# Designing a minibinder for Calexcitin-2

Target, Calexcitin-2 from Neoptera: MNLSCLKSIKLLKSSLKFSLFDSSQRFCNLRGWSGDSEKVEKTRSCLLKVWDGLQSGADKDQDGQVTQDEWCAMWDEFSKNPSAPQEWQTHYMNFMFDLVDTSGDGSIDEAEFCEVCQNNGVPAAEAADAYKRFSKGGTVQVSRDEFAKYWVEFFASEDPLALGNFIFGKTSFN

Starting binder: DEEKKQELLDKYIDALLELVEAKEDSDSSEEEIEEAYEELMEAAKEIRDYADENGDYEFYRDYIYLLHLYVILVQ

In silico complex, binder last:
Amino acid sequence: MNLSCLKSIKLLKSSLKFSLFDSSQRFCNLRGWSGDSEKVEKTRSCLLKVWDGLQSGADKDQDGQVTQDEWCAMWDEFSKNPSAPQEWQTHYMNFMFDLVDTSGDGSIDEAEFCEVCQNNGVPAAEAADAYKRFSKGGTVQVSRDEFAKYWVEFFASEDPLALGNFIFGKTSFN
Amino acid sequence: DEEKKQELLDKYIDALLELVEAKEDSDSSEEEIEEAYEELMEAAKEIRDYADENGDYEFYRDYIYLLHLYVILVQ
């Protein structure tokens, strides 16, 4: 039995629950946003748009599910043609910006970035160094427009030293 | 090597699916969910360490694709 086939089957079952288990309230509870009804509603609207787009874009095989292979292929397609993102990918990028910008002031500061990176298992010192690299020591305001440029750069650039490579907390490759 | 990289990715995917199952199971305790989360973070660390040691940017990108899946499924 091909191990890749087994992984696709397992992910497919999670994708079934994933498509039925779309609750912005649970996401907001994990973030500690309980009690802020405006953030809960914004998050729900954004995630529904992402899910709607995923089902439309991935449903070429008509199963209503997103496998690991389909997920990776959609990001590879974006990497090859970053000027033509699917609509859900744009919504997802904006969701990610809003996720990190917890203060809601329209830019990402170092503390916000480091907190998100730590939630993803990146040590605080490494996250702080990464922020200083792509913010040029804090001299660049990391607005939504600036984040979008680094987002595209991460996916599209083949240069391992491109500043966009650091927006997920990695600071070096040997 | 490619076999080691696939093994690391599979470990991350397995840990992610276990975390999703734990969060979806109404009988799961907070401690069970925390343990699944910690296993996922350890799997992620192994991937990042391997990519760093080998200077393998493309393997790191494969991991980031899976990280986005984690964000959607769990965050």

All structures and outcomes here come from a prediction model, with nothing measured in the lab.

## Design 1

What do K23L in the binder's helix 1 and Y70Q in helix 3 do?

Predicted affinity is about unchanged, so the starting binder remains the baseline. K23 has no steady contact, whereas L23 rests against target S23 and F27. Q70 turns a glancing contact with target N120 into a hydrogen bond. Contacts lost elsewhere may offset these gains.

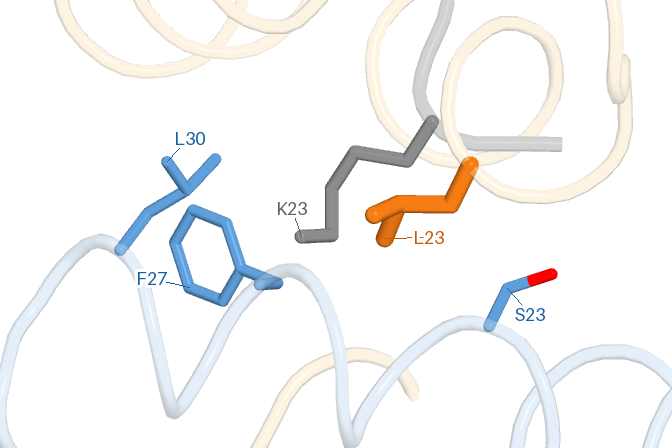
K23L near target S23, F27 and L30, with the old side chain gray, the new one orange and target residues blue. Dashes in these pictures mark polar contacts in a single prediction; the description keeps to bonds found in a majority of the models.

## Design 2

How does Y57L, in helix 3, affect the interface?

The modelled interface improves, making this the baseline. Leucine gives up tyrosine's hydrogen bonds to target N165 and the F154 backbone, but still sits against N165 and F173 and also reaches E158. Binder R61 now bonds to the F154 backbone, suggesting that a mid-sized side chain preserves packing while leaving its neighbor room.

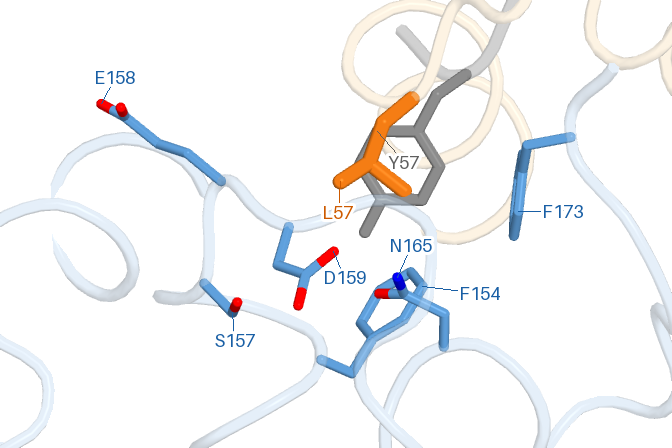
Y57L with target F154, E158, N165 and F173.

## Design 3

What follows from R61K, Y65K and L67F in helix 3, plus Q75L at the binder's tip?

The set is predicted to boost binding and is carried forward. K65 trades tyrosine's broader packing and hydrogen bond to target D76 for a salt bridge with that aspartate, still lying along W75. K61 keeps bonds to the target's F154 and S157 backbone and adds one to N165. F67 meets target N120 as leucine did, and position 75 stays peripheral. The charge pairing plausibly helps, but no mutation is isolated.

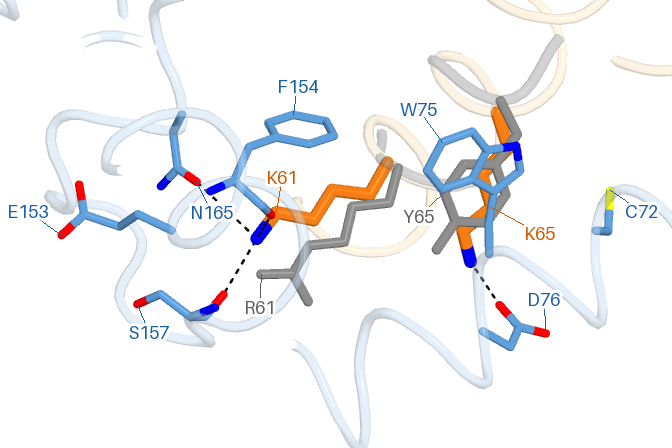
Y65K and R61K with target W75, D76, F154, S157 and N165.

## Design 4

How does the binder fare with Q6I in helix 1, D52N in helix 2, and Y60R and F67Y in helix 3?

It underperforms in silico, and design 3 stays the baseline. Neutral N52 loses the salt bridge to target K170. R60 bonds to the target backbone but gives up tyrosine's packing against F154 and K170. Either loss could outweigh Y67's new hydrogen bond to target N120, while I6 hardly reaches the target.

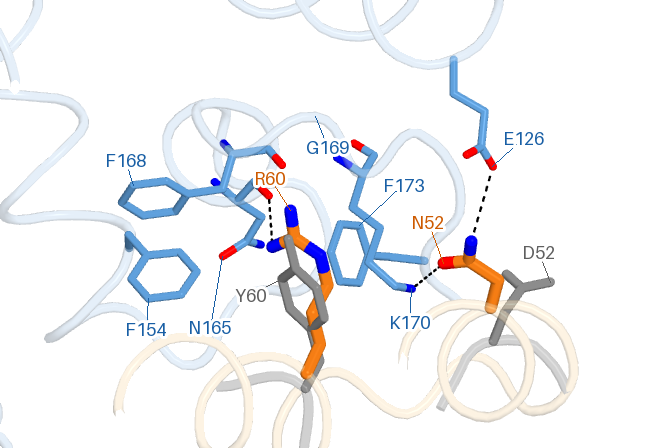
Y60R and D52N with target F154, N165, F168, K170 and F173.

## Design 5

What happens with E24V in helix 1 and I64P in helix 3?

Predicted affinity falls steeply, so both are dropped. The model cannot place this binder reliably. In the baseline, E24 only grazes target S15, while I64 nestles against target F154 and F168. Proline is the likelier cause, since it disrupts helical hydrogen bonding.

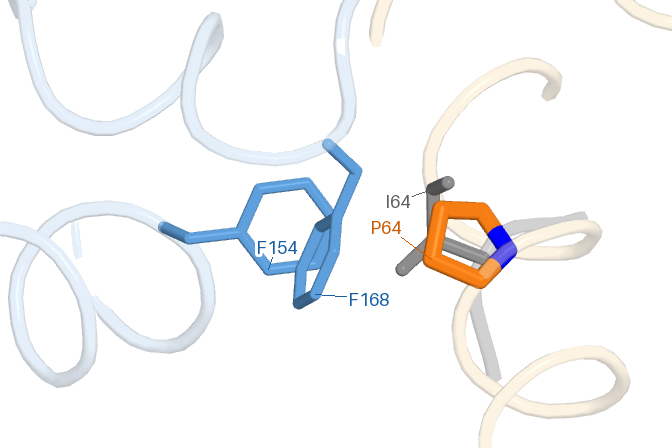
I64P with target F154 and F168.

## Design 6

What comes of R48G in helix 2, G55E in the next loop, and I64L and K65Q in helix 3?

This design is far less likely to bind, by the model, and is discarded. With no dependable arrangement to inspect, the cause is uncertain. Glycine cannot make R48's bond to the target G121 backbone, glutamine lacks K65's charge for target D76, and leucine reshapes the side chain facing F154 and F168. G55 lies at the fringe.

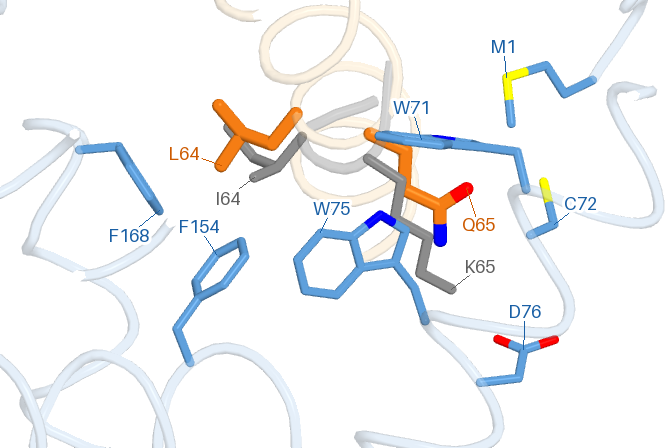
K65Q and I64L with target W75, D76, F154 and F168.

## Design 7

Does E24T, in helix 1, matter?

The modelled interface holds steady, and design 3 remains the baseline. Threonine, like glutamate, merely brushes target S15, so this position seems to contribute little.

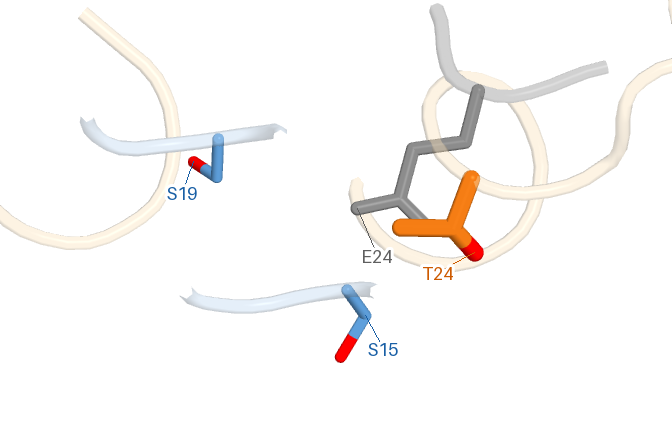
E24T near target S15 and S19.

## Design 8

What is the effect of H68L and I72L in helix 3?

Predicted affinity rises sharply, and this becomes the baseline. H68 contacts target Y92, W151 and F168. L68 retains those partners and adds W75 and F155, so a nonpolar side chain appears to suit this aromatic pocket better than polar histidine. L72 lies against target W51 and W71, as isoleucine did. The contacts point to L68, though neither mutation is tested alone.

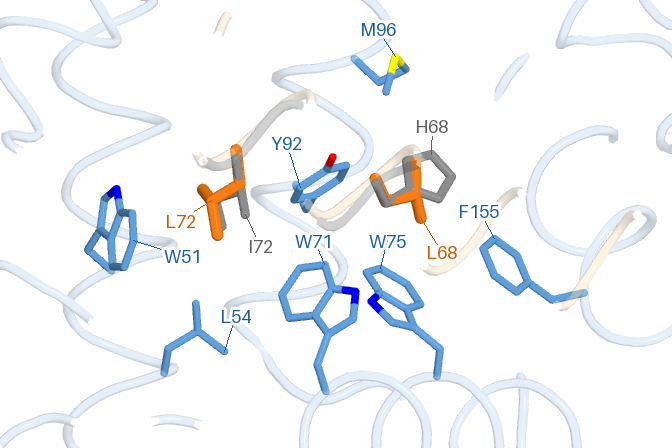
H68L and I72L with target W51, W71, W75, Y92 and F155.

## Design 9

How do L68Y and L73V, both in helix 3, play out?

They are predicted to diminish binding greatly, and design 8 stands. Y68 keeps most of leucine's partners, reaches target W71 and M96, and hydrogen-bonds to W151, yet its bulk and polar hydroxyl may suit the pocket poorly. The shorter V73 also loses leucine's contact with target F18.

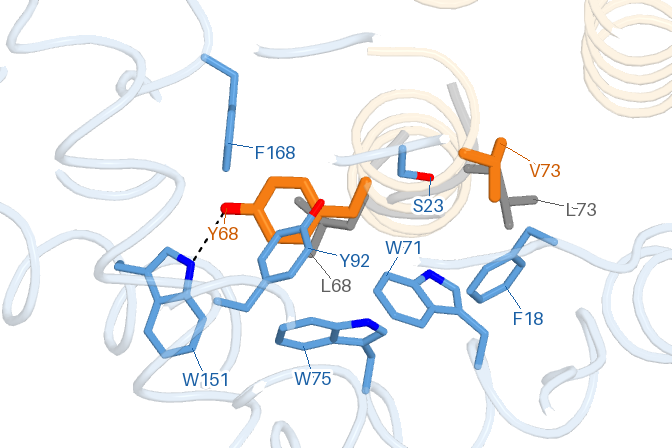
L68Y and L73V with target F18, W71, W75, Y92 and W151.

## Design 10

What do L57F and I64V in helix 3 bring?

The modelled interface deteriorates, so neither is kept. Position 57 still meets target N165 and F173, and position 64 still meets F154 and F168. Binder L73 slips off target F18, but the contacts offer no clear explanation.

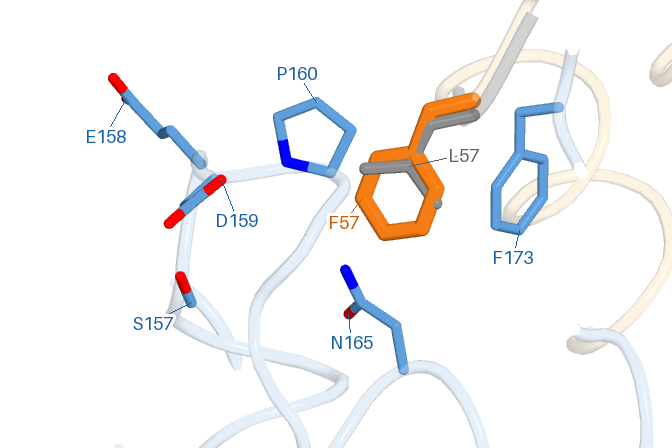
L57F with target E158, P160, N165 and F173.

## Design 11

What results from A15K in helix 1, S26G in the following loop, Y37K in helix 2 and F67M in helix 3?

The design performs about equally in silico, leaving the baseline in place. Positions 15 and 26 have no lasting target contact before or after. K37 loses tyrosine's bond to the target N119 backbone, and M67 lets go of N120 but keeps F168. Those lost contacts appear dispensable.

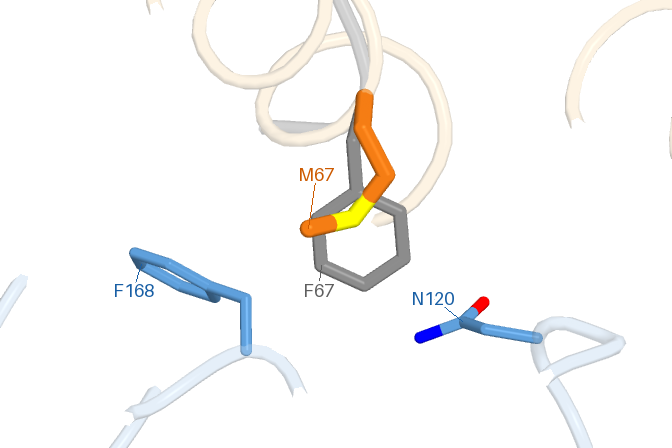
F67M with target N120 and F168.

## Design 12

How does the binder respond to R48T in helix 2?

Predicted affinity falls, and arginine stays. R48 hydrogen-bonds to the target's G121 backbone and to K170, whereas T48 only skims K170. The binder shifts, suggesting that arginine's long reach helps hold it in position.

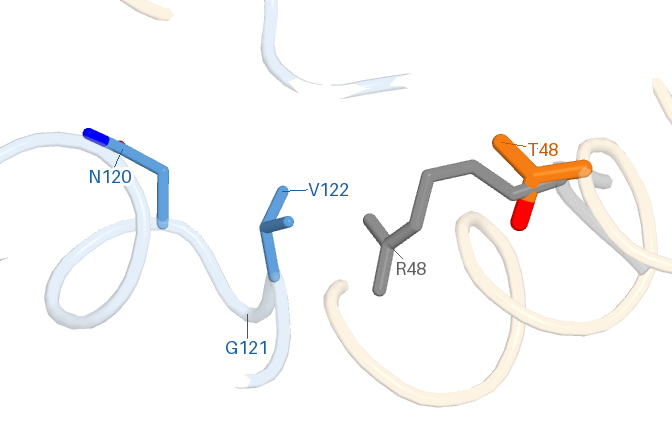
R48T with target N120, G121 and V122.

## Design 13

What changes with I13M in helix 1 and D52Q in helix 2?

By the model, binding is about as likely as before, so design 8 continues as the baseline. M13 rests on target Q68 as isoleucine did. Q52 replaces the salt bridge to target K170 with a hydrogen bond and loses the bond to S172. A polar link to K170 may therefore suffice without the charge.

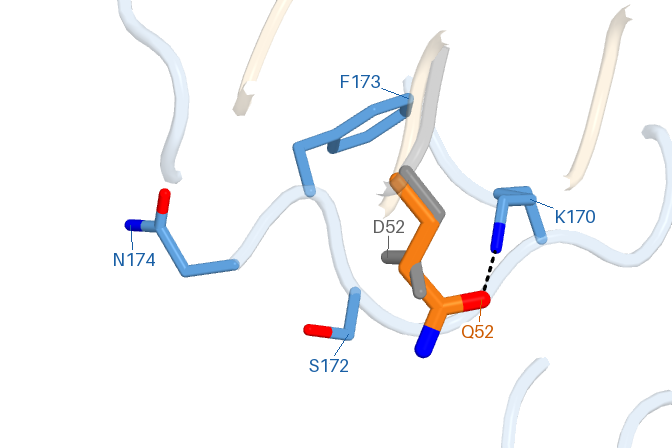
D52Q with target K170 and S172.

## Design 14

Where do L57A and L69K, in helix 3, lead?

The pair underperforms badly in silico and is set aside. A57 keeps target F173 but loses N165. K69 still touches target W71, adding contact with I9 and a hydrogen bond to Q68, and the binder shifts. Reduced packing at 57 or a charge in nonpolar surroundings at 69 could be responsible.

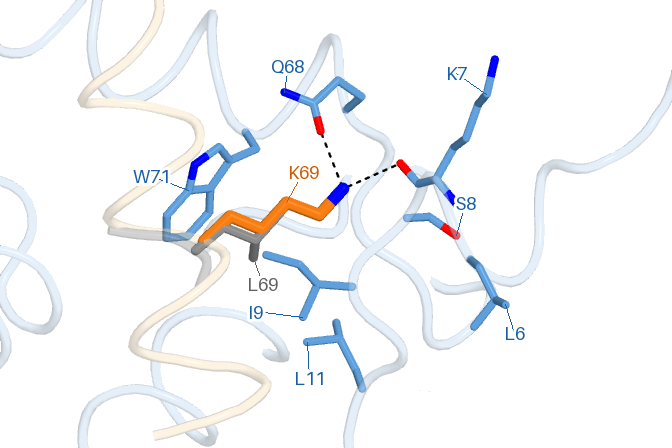
L69K with target I9, Q68 and W71.

## Design 15

What about D52Y in helix 2, with I64W, K65W and L69Y in helix 3?

The modelled interface deteriorates severely, and the baseline is retained. No trustworthy complex emerges. The mutations remove the charges that pair with target K170 and D76, and put large rings where I64 meets target F154 and F168 and L69 meets W71. Crowding and lost charge pairing are both plausible causes.

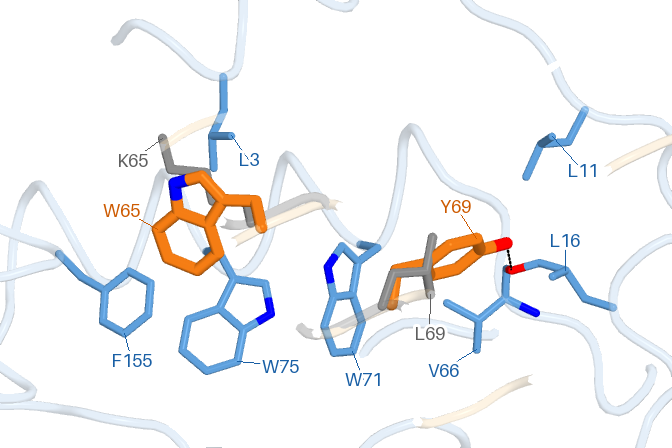
K65W and L69Y with target W71, W75 and F155.

## What the predictions favor

Design 8 is the best overall, far outperforming the starting binder in silico with a confidently modelled interface. It carries Y57L, R61K, Y65K, L67F, H68L, I72L and Q75L.

Final binder: DEEKKQELLDKYIDALLELVEAKEDSDSSEEEIEEAYEELMEAAKEIRDYADENGDLEFYKDYIKLFLLYVLLVL

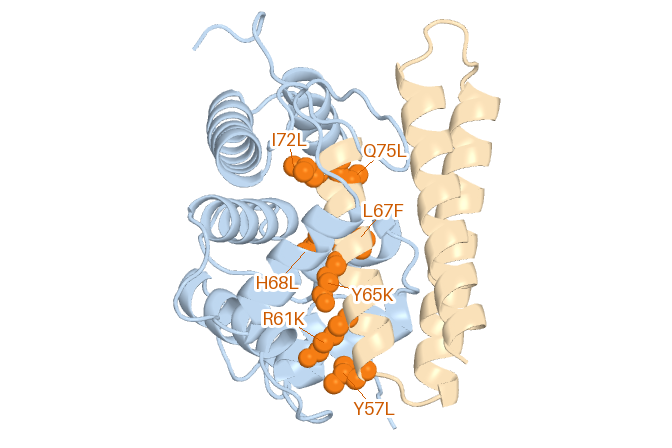
The final complex, with the target pale blue, the binder pale orange and side chains that differ from the start as orange spheres.

The predictions favor a helix 3 that lays mid-sized nonpolar side chains against the target's aromatic residues. L68 occupies the pocket of W75, Y92, W151, F155 and F168. Around it, I64 meets F154 and F168, L69 and L72 meet W71, and L73 meets F18. Leucine is preferred to tyrosine at binder position 57, and Y60 covers target F154 and F173.

Polar contacts border this core. The favored design has R48 reaching the target's G121 backbone, K61 bonding to the F154 and S157 backbone, K65 pairing with D76, and aspartate at 52 engaging K170, where glutamine also appears to serve. Binder positions 15, 24, 26 and 37 seem tolerant.

The predictions argue against threonine at 48 and, less directly because the mutations come in groups, against proline in helix 3, any tested replacement of I64, large rings at 68 or 69, lysine at 69, and shorter side chains than leucine at 57 or 73.